Biochemist: A proline flanked by two aspartates sits in a loop of our target, a DUF6894 domain-containing protein from Sphingomonadaceae. What does an antibody Fv need to bind there?

The target sequence: MGRYFFHLRDHTDEMLDPDGVELSGIVEACSVALEAARDTLSHDMKNGVLDLRYRIDVEHAVAGLVHSLPFKQAFSVIELD

The starting Fv: VH: EVQLVQSGAEVKKPGSSVKVSCKASGGIFSDYSISWVRQAPGQGLEWMGVIYPIYGTTNYAQKFQGRVTITADESTSTAYMELSSLRSEDTAVYYCARGLTGGIEPPYWGQGTLVTVSS VL: NFMLTQPHSVSESPGKTVTISCTRSSGSGLIPSVQWYQQRPGSAPTTVIYENSKRPSGVPDRFSGSIDSSSNSASLTISGLKTEDEADYYCQSREIIRQIYVFGGGTKLTVL

Predicted structure:
């Protein structure tokens, strides 16, 4: 159990999560980050944009930064060769 | 004790603007988010937007984008919501609500401000 | 877009138990932070549950909250129903990244 914060960052700007969420551990936190990235990307895609500038930084209230998920790593691209 | 005290009721004409205040006491003002939520007569709660004073950032519901402006004055621990181009459908009780503080304290609500839009 | 669905109304007799559901109807998984608000007629909402299952000081322990990730839902349970519990109840959560707050449509609880 612990409180995890999900910050949206790029190289220059950030949108910090001031509230966080109580989760069972890091495995759940990583899953939440992945789903949040995919939700955001899906919303952007419905508006015709794929914005890959950001990452989600997962911060544990005590341990600090425990995971970082770049948006480009939240999905796979399948193309014809 | 955390308290959110809002400005008094207002009667406005269509096409005008209204600015409602929400004075917070208790805790450090910049540590909390402040949301604005309205409730038309007989209807449910409708989120309008949020401000994070510590970050100086705002986010608005799409329905209100372009008409709502949410600001905060840290020196007076007061948040403001301004809604422009008022219509009769904007008649509602407007609430401010304080967000979570790292999950330690619950959200707190202001008493509400009735805004009536009539000609 | 993220939506929270609640039953429009529920009713039960004094002394009994009622459960009010709150289901995310789009996307995957319920956002883990769910709040429940009680609103009596003519009054501002008040928090009865926050962070899924926590009770604010002064809220009776007959109010409880839970979350079920597998069914994409949260529940408010009120045991030992009293006539004073008759009110509208709203669930609320947020999208974690986009900072969008979402309310359920509300549930009118009638105590007969």
């Amino acid at each position: 159990m612990g409180r995890y914060f999900f910050h949206l960052r790029d190289h220059t700007d950030e949108m910090l999560d001031p509230d966080g969420v109580e989760l069972s551990g890091i495995v759940e936190a990583c899953s939440v980050a992945l789903e949040a990235a995919r939700d955001t990307l899906s919303h952007d895609m419905k508006n015709g944009v794929l914005d890959l500038r950001y990452r989600i930084d997962v911060e544990h209230a005590v341990a600090g930064l425990v995971h970082s998920l770049p948006f480009k790593q939240a999905f796979s691209v399948i193309e014809l060769d | 004790e955390v308290q959110l005290v809002q400005s008094g009721a207002e009667v406005k004409k269509p096409g005008s603007s209204v600015k409602v205040s929400c004075k917070a006491s208790g805790g450090i003002f910049s540590d909390y988010s402040i949301s604005w939520v309205r409730q038309a007569p007989g209807q449910g709660l409708e989120w309008m937007g949020v401000i994070y004073p510590i970050y100086g950032t705002t986010n608005y519901a799409q329905k209100f984008q372009g008409r709502v402006t949410i600001t905060a004055d840290e020196s007076t621990s007061t948040a403001y919501m301004e809604l422009s181009s008022l219509r009769s459908e904007d008649t509602a009780v407007y609430y401010c609500a304080r967000g979570l503080t790292g999950g330690i304290e619950p959200p707190y609500w202001g008493q509400g401000t009735l805004v009536t839009v009539s000609s | 877009n993220f939506m929270l669905t609640q039953p429009h109304s529920v009713s039960e007799s004094p002394g009994k138990t009622v459960t009010i559901s709150c289901t995310r109807s789009s996307g995957s998984g319920l956002i883990p932070s769910v709040q429940w608000y009680q609103q009596r007629p003519g009054s501002a909402p008040t928090t009865v549950i926050y962070e899924n299952s926590k009770r604010p000081s002064g809220v009776p322990d007959r109010f409880s909250g839970s979350i079920d990730s597998s069914s994409n839902s949260a529940s408010l349970t009120i045991s030992g129903l009293k006539t004073e519990d008759e009110a509208d109840y709203y669930c609320q959560s947020r999208e974690i990244i986009r900072q969008i707050y979402v309310f359920g449509g509300g549930t009118k609880l009638t105590v007969l």

Structural biologist: Every structure and binding effect here is inferred by computation, not measured. H: and L: mark the antibody's heavy and light chains, each numbered sequentially, and target residues have no prefix. The template is the best design so far.

Biochemist: What about G to R at position H:102, in CDR-H3? The glycine's backbone hydrogen-bonds to R3.

Structural biologist: Predicted affinity increases, and this variant becomes the template. Arginine keeps that bond and lies against F5, which probably outweighs the loss of a hydrogen bond from L:Y101 to D19.

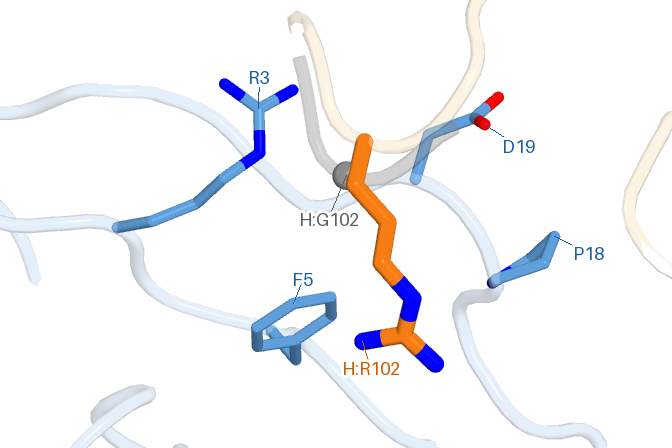
G (gray) to R (orange) at position H:102, with target residues R3, F5, P18 and D19 in blue. Throughout, dashed lines are the polar contacts of just the one model drawn; a bond that most other predictions lack is treated as absent in the text.

Biochemist: In CDR-L3, L:I97 nestles against F6, L8 and I56. How does I to F fare there?

Structural biologist: It comes out far behind in the prediction. Phenylalanine keeps all three partners and adds A36, so the contacts alone don't explain it. Perhaps the rigid ring fits this hydrophobic patch poorly.

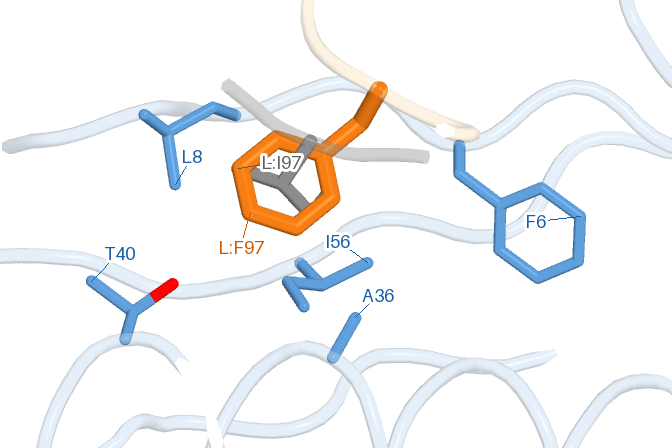
I to F at position L:97, with F6, L8, A36 and I56.

Biochemist: And P to D at position L:32, in CDR-L1, where proline only grazes V21?

Structural biologist: That is expected to be a much weaker binder. The aspartate lands near E28, and the two negative charges likely repel.

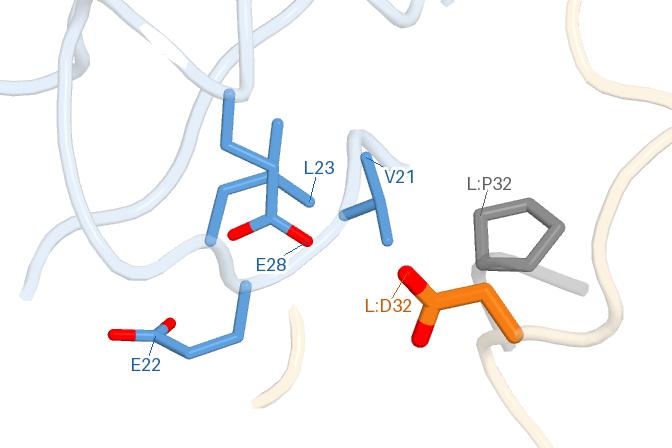
P to D at position L:32, with V21, L23 and E28.

Biochemist: L:I96 in CDR-L3 touches F6 and V21. What does I to M do there?

Structural biologist: Predicted affinity is essentially unchanged, and the template keeps isoleucine. Methionine meets the same two residues, apparently offering an equivalent nonpolar surface.

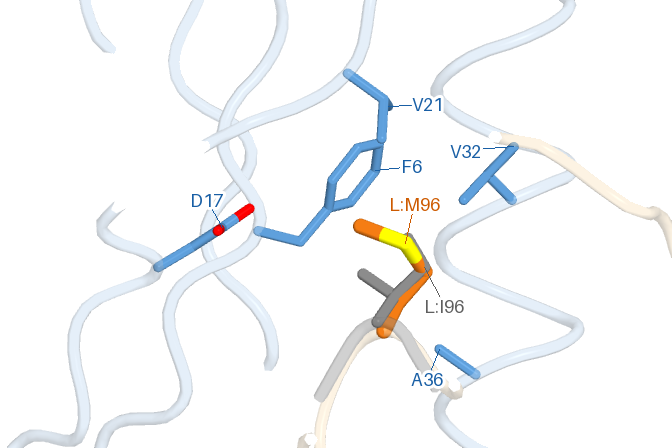
I to M at position L:96, with F6, V21, V32 and A36.

Biochemist: Back at the isoleucine against F6, L8 and I56, what of I to Y at position L:97?

Structural biologist: Predicted affinity decreases. Tyrosine retains L8 and reaches T40 but loses F6 and I56, suggesting that its polar-tipped ring cannot settle where isoleucine does.

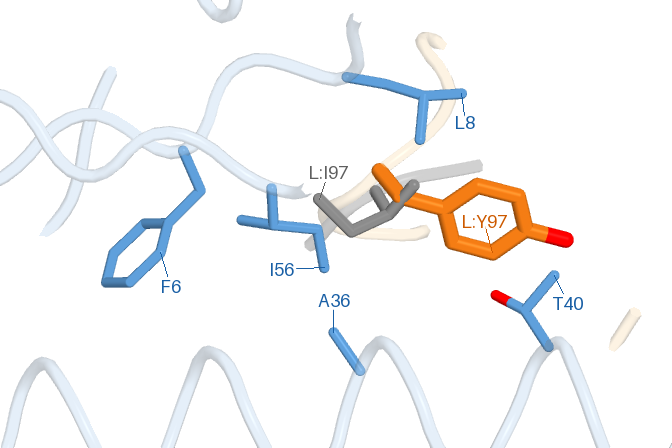
I to Y at position L:97, with F6, L8, T40 and I56.

Biochemist: In CDR-H2, H:Y52 rests on the loop proline, P18. Suppose it goes from Y to R?

Structural biologist: The variant falls behind in the prediction. Arginine still touches P18, but a flat aromatic face probably suits the proline ring better than a flexible, charged chain.

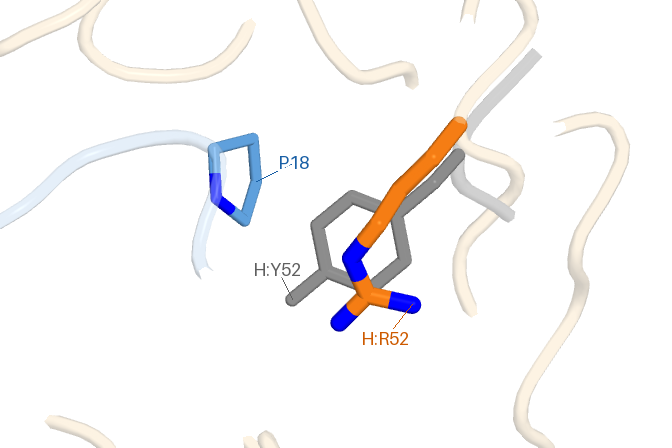
Y to R at position H:52, with P18.

Biochemist: How about I to M at position L:97, again replacing the partner of F6, L8 and I56?

Structural biologist: A weaker binder is expected. Methionine reaches all three, plus A36. Since both rings and this flexible chain trail isoleucine, the patch seems to prefer a compact, branched shape.

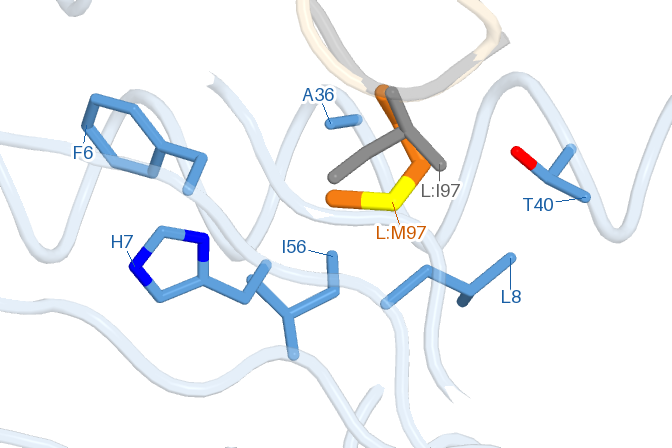
I to M at position L:97, with F6, L8, A36 and I56.

Biochemist: What happens with P to V at position L:32, given the proline's faint contact with V21?

Structural biologist: It comes out ahead in the prediction, so valine joins H:R102 in the template. It packs against the target's V21 and V32, while L:L30 gains contacts with S31, V32 and E35 on the helix. This nonpolar packing plausibly makes up for losing the contact of H:Y55 with L16 and the salt bridge from L:R24 to D39.

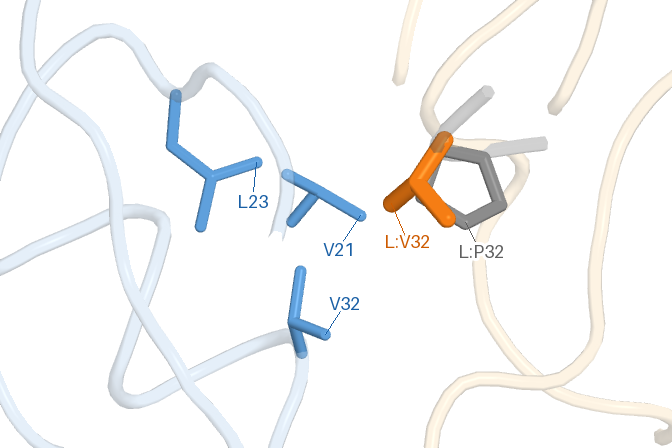
P to V at position L:32, with the target's V21, L23 and V32.

Biochemist: And P to A at position L:56, a CDR-L2 residue with no lasting hold on the target?

Structural biologist: The prediction is about level, and proline stays. Alanine makes no stable contact either, which is probably why.

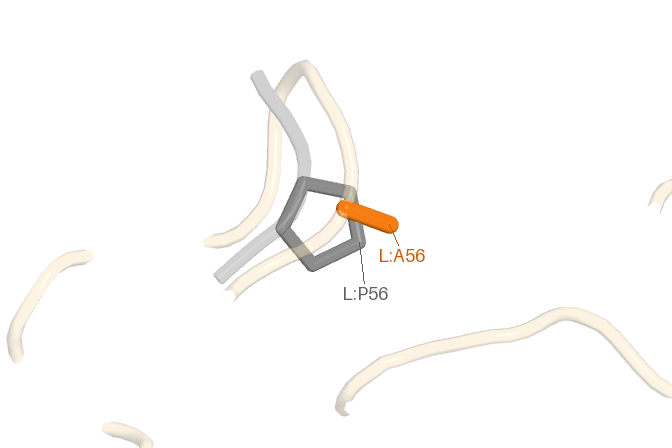
P to A at position L:56, with no target residue close enough to show.

Biochemist: Take two CDR-H3 mutations together: G to S at position H:99 and R to G at position H:102. H:G99 has no regular target partner, while H:R102 leans on R3 and F5 and bonds to R3 through its backbone.

Structural biologist: Predicted affinity increases, and both enter the template. H:S99 also lacks a steady contact, but H:G102 forms a backbone-to-backbone hydrogen bond with P18. H:T101 now touches P18, the H:G103 backbone bonds to R3, and H:I104 meets E22. The loop appears to reseat itself. Neither mutation can take the credit alone, especially as arginine ranks above glycine in the starting background.

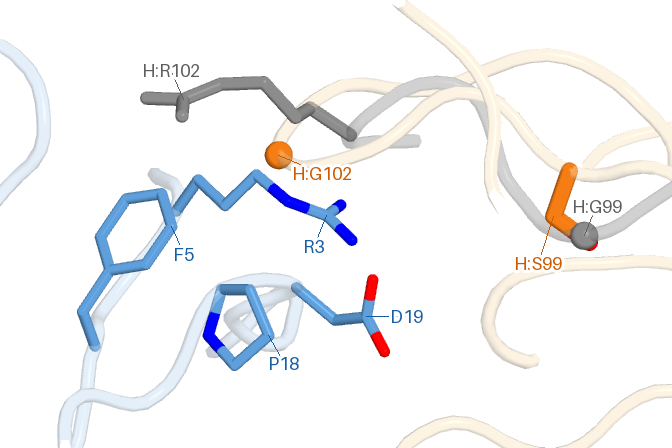
R to G at position H:102 and G to S at position H:99, with R3, F5, P18 and D19.

Biochemist: In this template, L:Y101 of CDR-L3 hydrogen-bonds to D19. What follows from Y to F?

Structural biologist: It is expected to bind more weakly. Phenylalanine only brushes D19, and the missing hydroxyl, the donor to that carboxylate, is the likely cause.

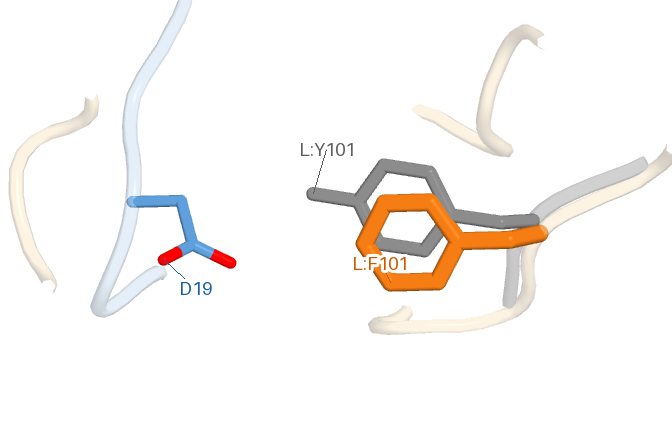
Y to F at position L:101, with D19.

Biochemist: Consider G to E at position H:102 with Q to F at position L:99, in CDR-L3. The glycine bonds to the backbone of P18, and the glutamine sits against that proline.

Structural biologist: Predicted affinity decreases sharply. H:E102 makes backbone hydrogen bonds to R3 and D19 and touches F5 and D19, while L:F99 contacts D17 and P18. However, H:G103 loses R3, H:I104 loses E22, and L:V32 loses the target's V32. CDR-H3 may be displaced, though the two mutations' effects can't be separated.

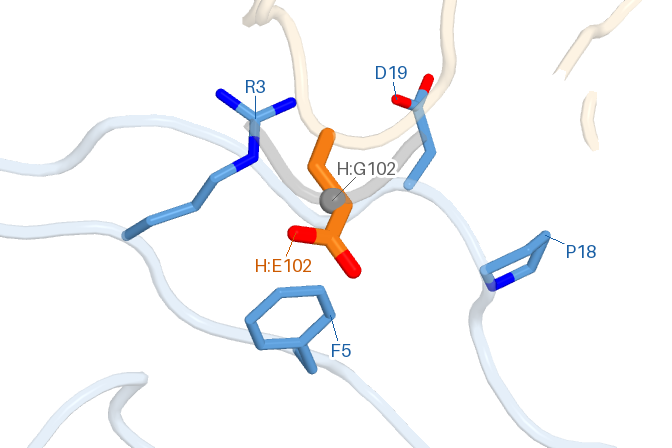
G to E at position H:102, with R3, F5, P18 and D19.

Biochemist: What about V to I at position L:32, where valine meets the target's V21 and V32?

Structural biologist: This variant lands far behind in the prediction. Isoleucine merely skims V21, L23 and V32, and E22 trades its contact with H:I104 for a salt bridge to L:K54. One extra carbon may be enough to unseat a snug fit.

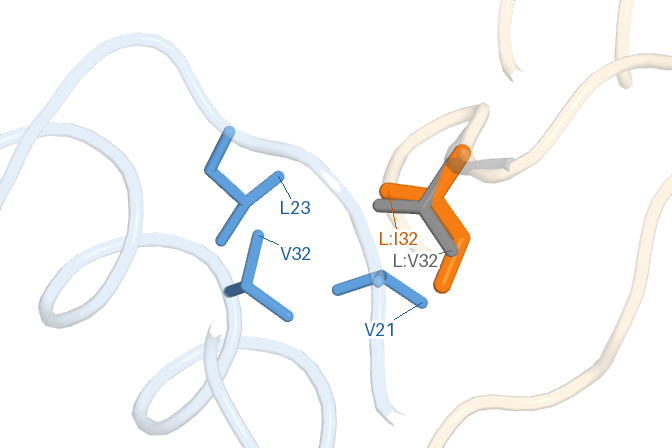
V to I at position L:32, with the target's V21, L23 and V32.

Biochemist: L:R94 in CDR-L3 forms a salt bridge with D17, bonds to the G20 backbone and lies against V21. How does R to T compare?

Structural biologist: A much weaker binder is expected. Threonine holds none of those contacts, presumably because it is short and uncharged. H:G103 also loses R3, H:I104 and L:E51 stop packing against E22, and L:E95 ends up near the similarly charged D39. A new backbone bond from H:G102 to D19 doesn't appear to compensate.

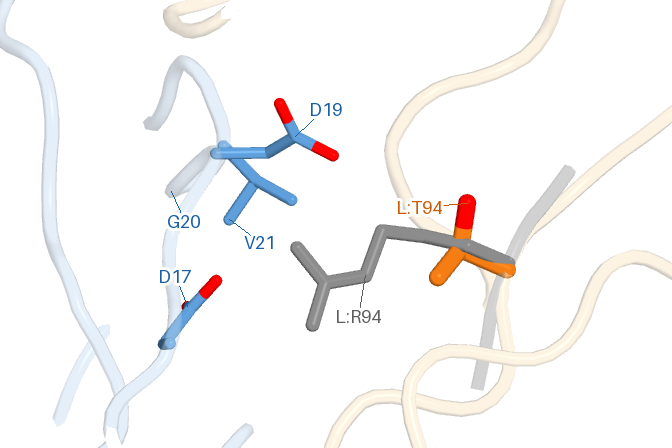
R to T at position L:94, with D17, D19, G20 and V21.

Biochemist: And G to L at position H:102, replacing the glycine bonded to the P18 backbone?

Structural biologist: Predicted affinity decreases. Leucine contacts F5 and D19, and its backbone bonds to R3 and D19, but H:T101, H:G103 and H:I104 lose P18, R3 and E22, respectively. In this template, a side chain here seems to cost its neighbors their grip.

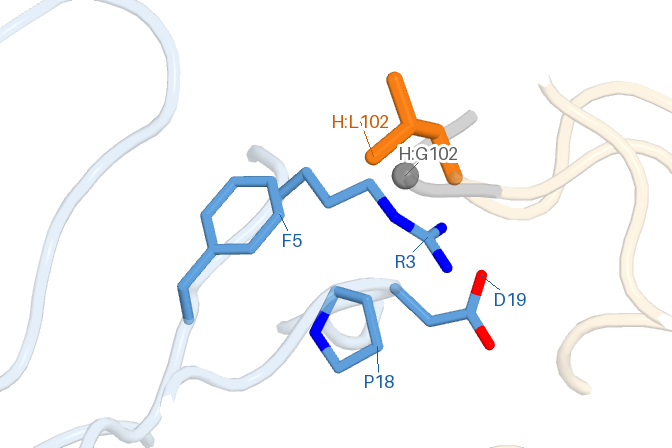
G to L at position H:102, with R3, F5, P18 and D19.

Biochemist: Which design is best overall?

Structural biologist: The one with P to V at position L:32 and G to S at position H:99, with H:102 back at its original glycine. It is expected to be a much stronger binder than the start, and its interface is modelled with confidence.

Its sequence: VH: EVQLVQSGAEVKKPGSSVKVSCKASGGIFSDYSISWVRQAPGQGLEWMGVIYPIYGTTNYAQKFQGRVTITADESTSTAYMELSSLRSEDTAVYYCARSLTGGIEPPYWGQGTLVTVSS VL: NFMLTQPHSVSESPGKTVTISCTRSSGSGLIVSVQWYQQRPGSAPTTVIYENSKRPSGVPDRFSGSIDSSSNSASLTISGLKTEDEADYYCQSREIIRQIYVFGGGTKLTVL

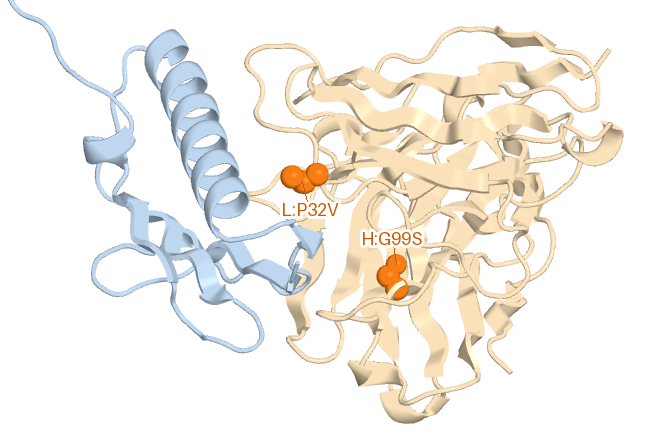
The final complex, with the target pale blue, the binder pale orange and side chains that differ from the start as orange spheres.

Biochemist: So what does this target want from a binder?

Structural biologist: Around the acidic loop, the predictions favor arginine at L:94 for D17, a tyrosine hydroxyl at L:101 for D19, and an aromatic ring at H:52 against P18. L:E51 pairs with R3, though no variant tests it.

On the hydrophobic surface, they favor closely fitting aliphatic side chains: valine at L:32, isoleucine at L:97, and isoleucine or methionine at L:96. In CDR-H3, with serine at H:99, they favor glycine at H:102, in a loop that reaches P18, R3 and E22.

They argue against rings or methionine at L:97, negative charge or extra bulk at L:32, and mutations that gain contacts for one residue while stripping them from its neighbors.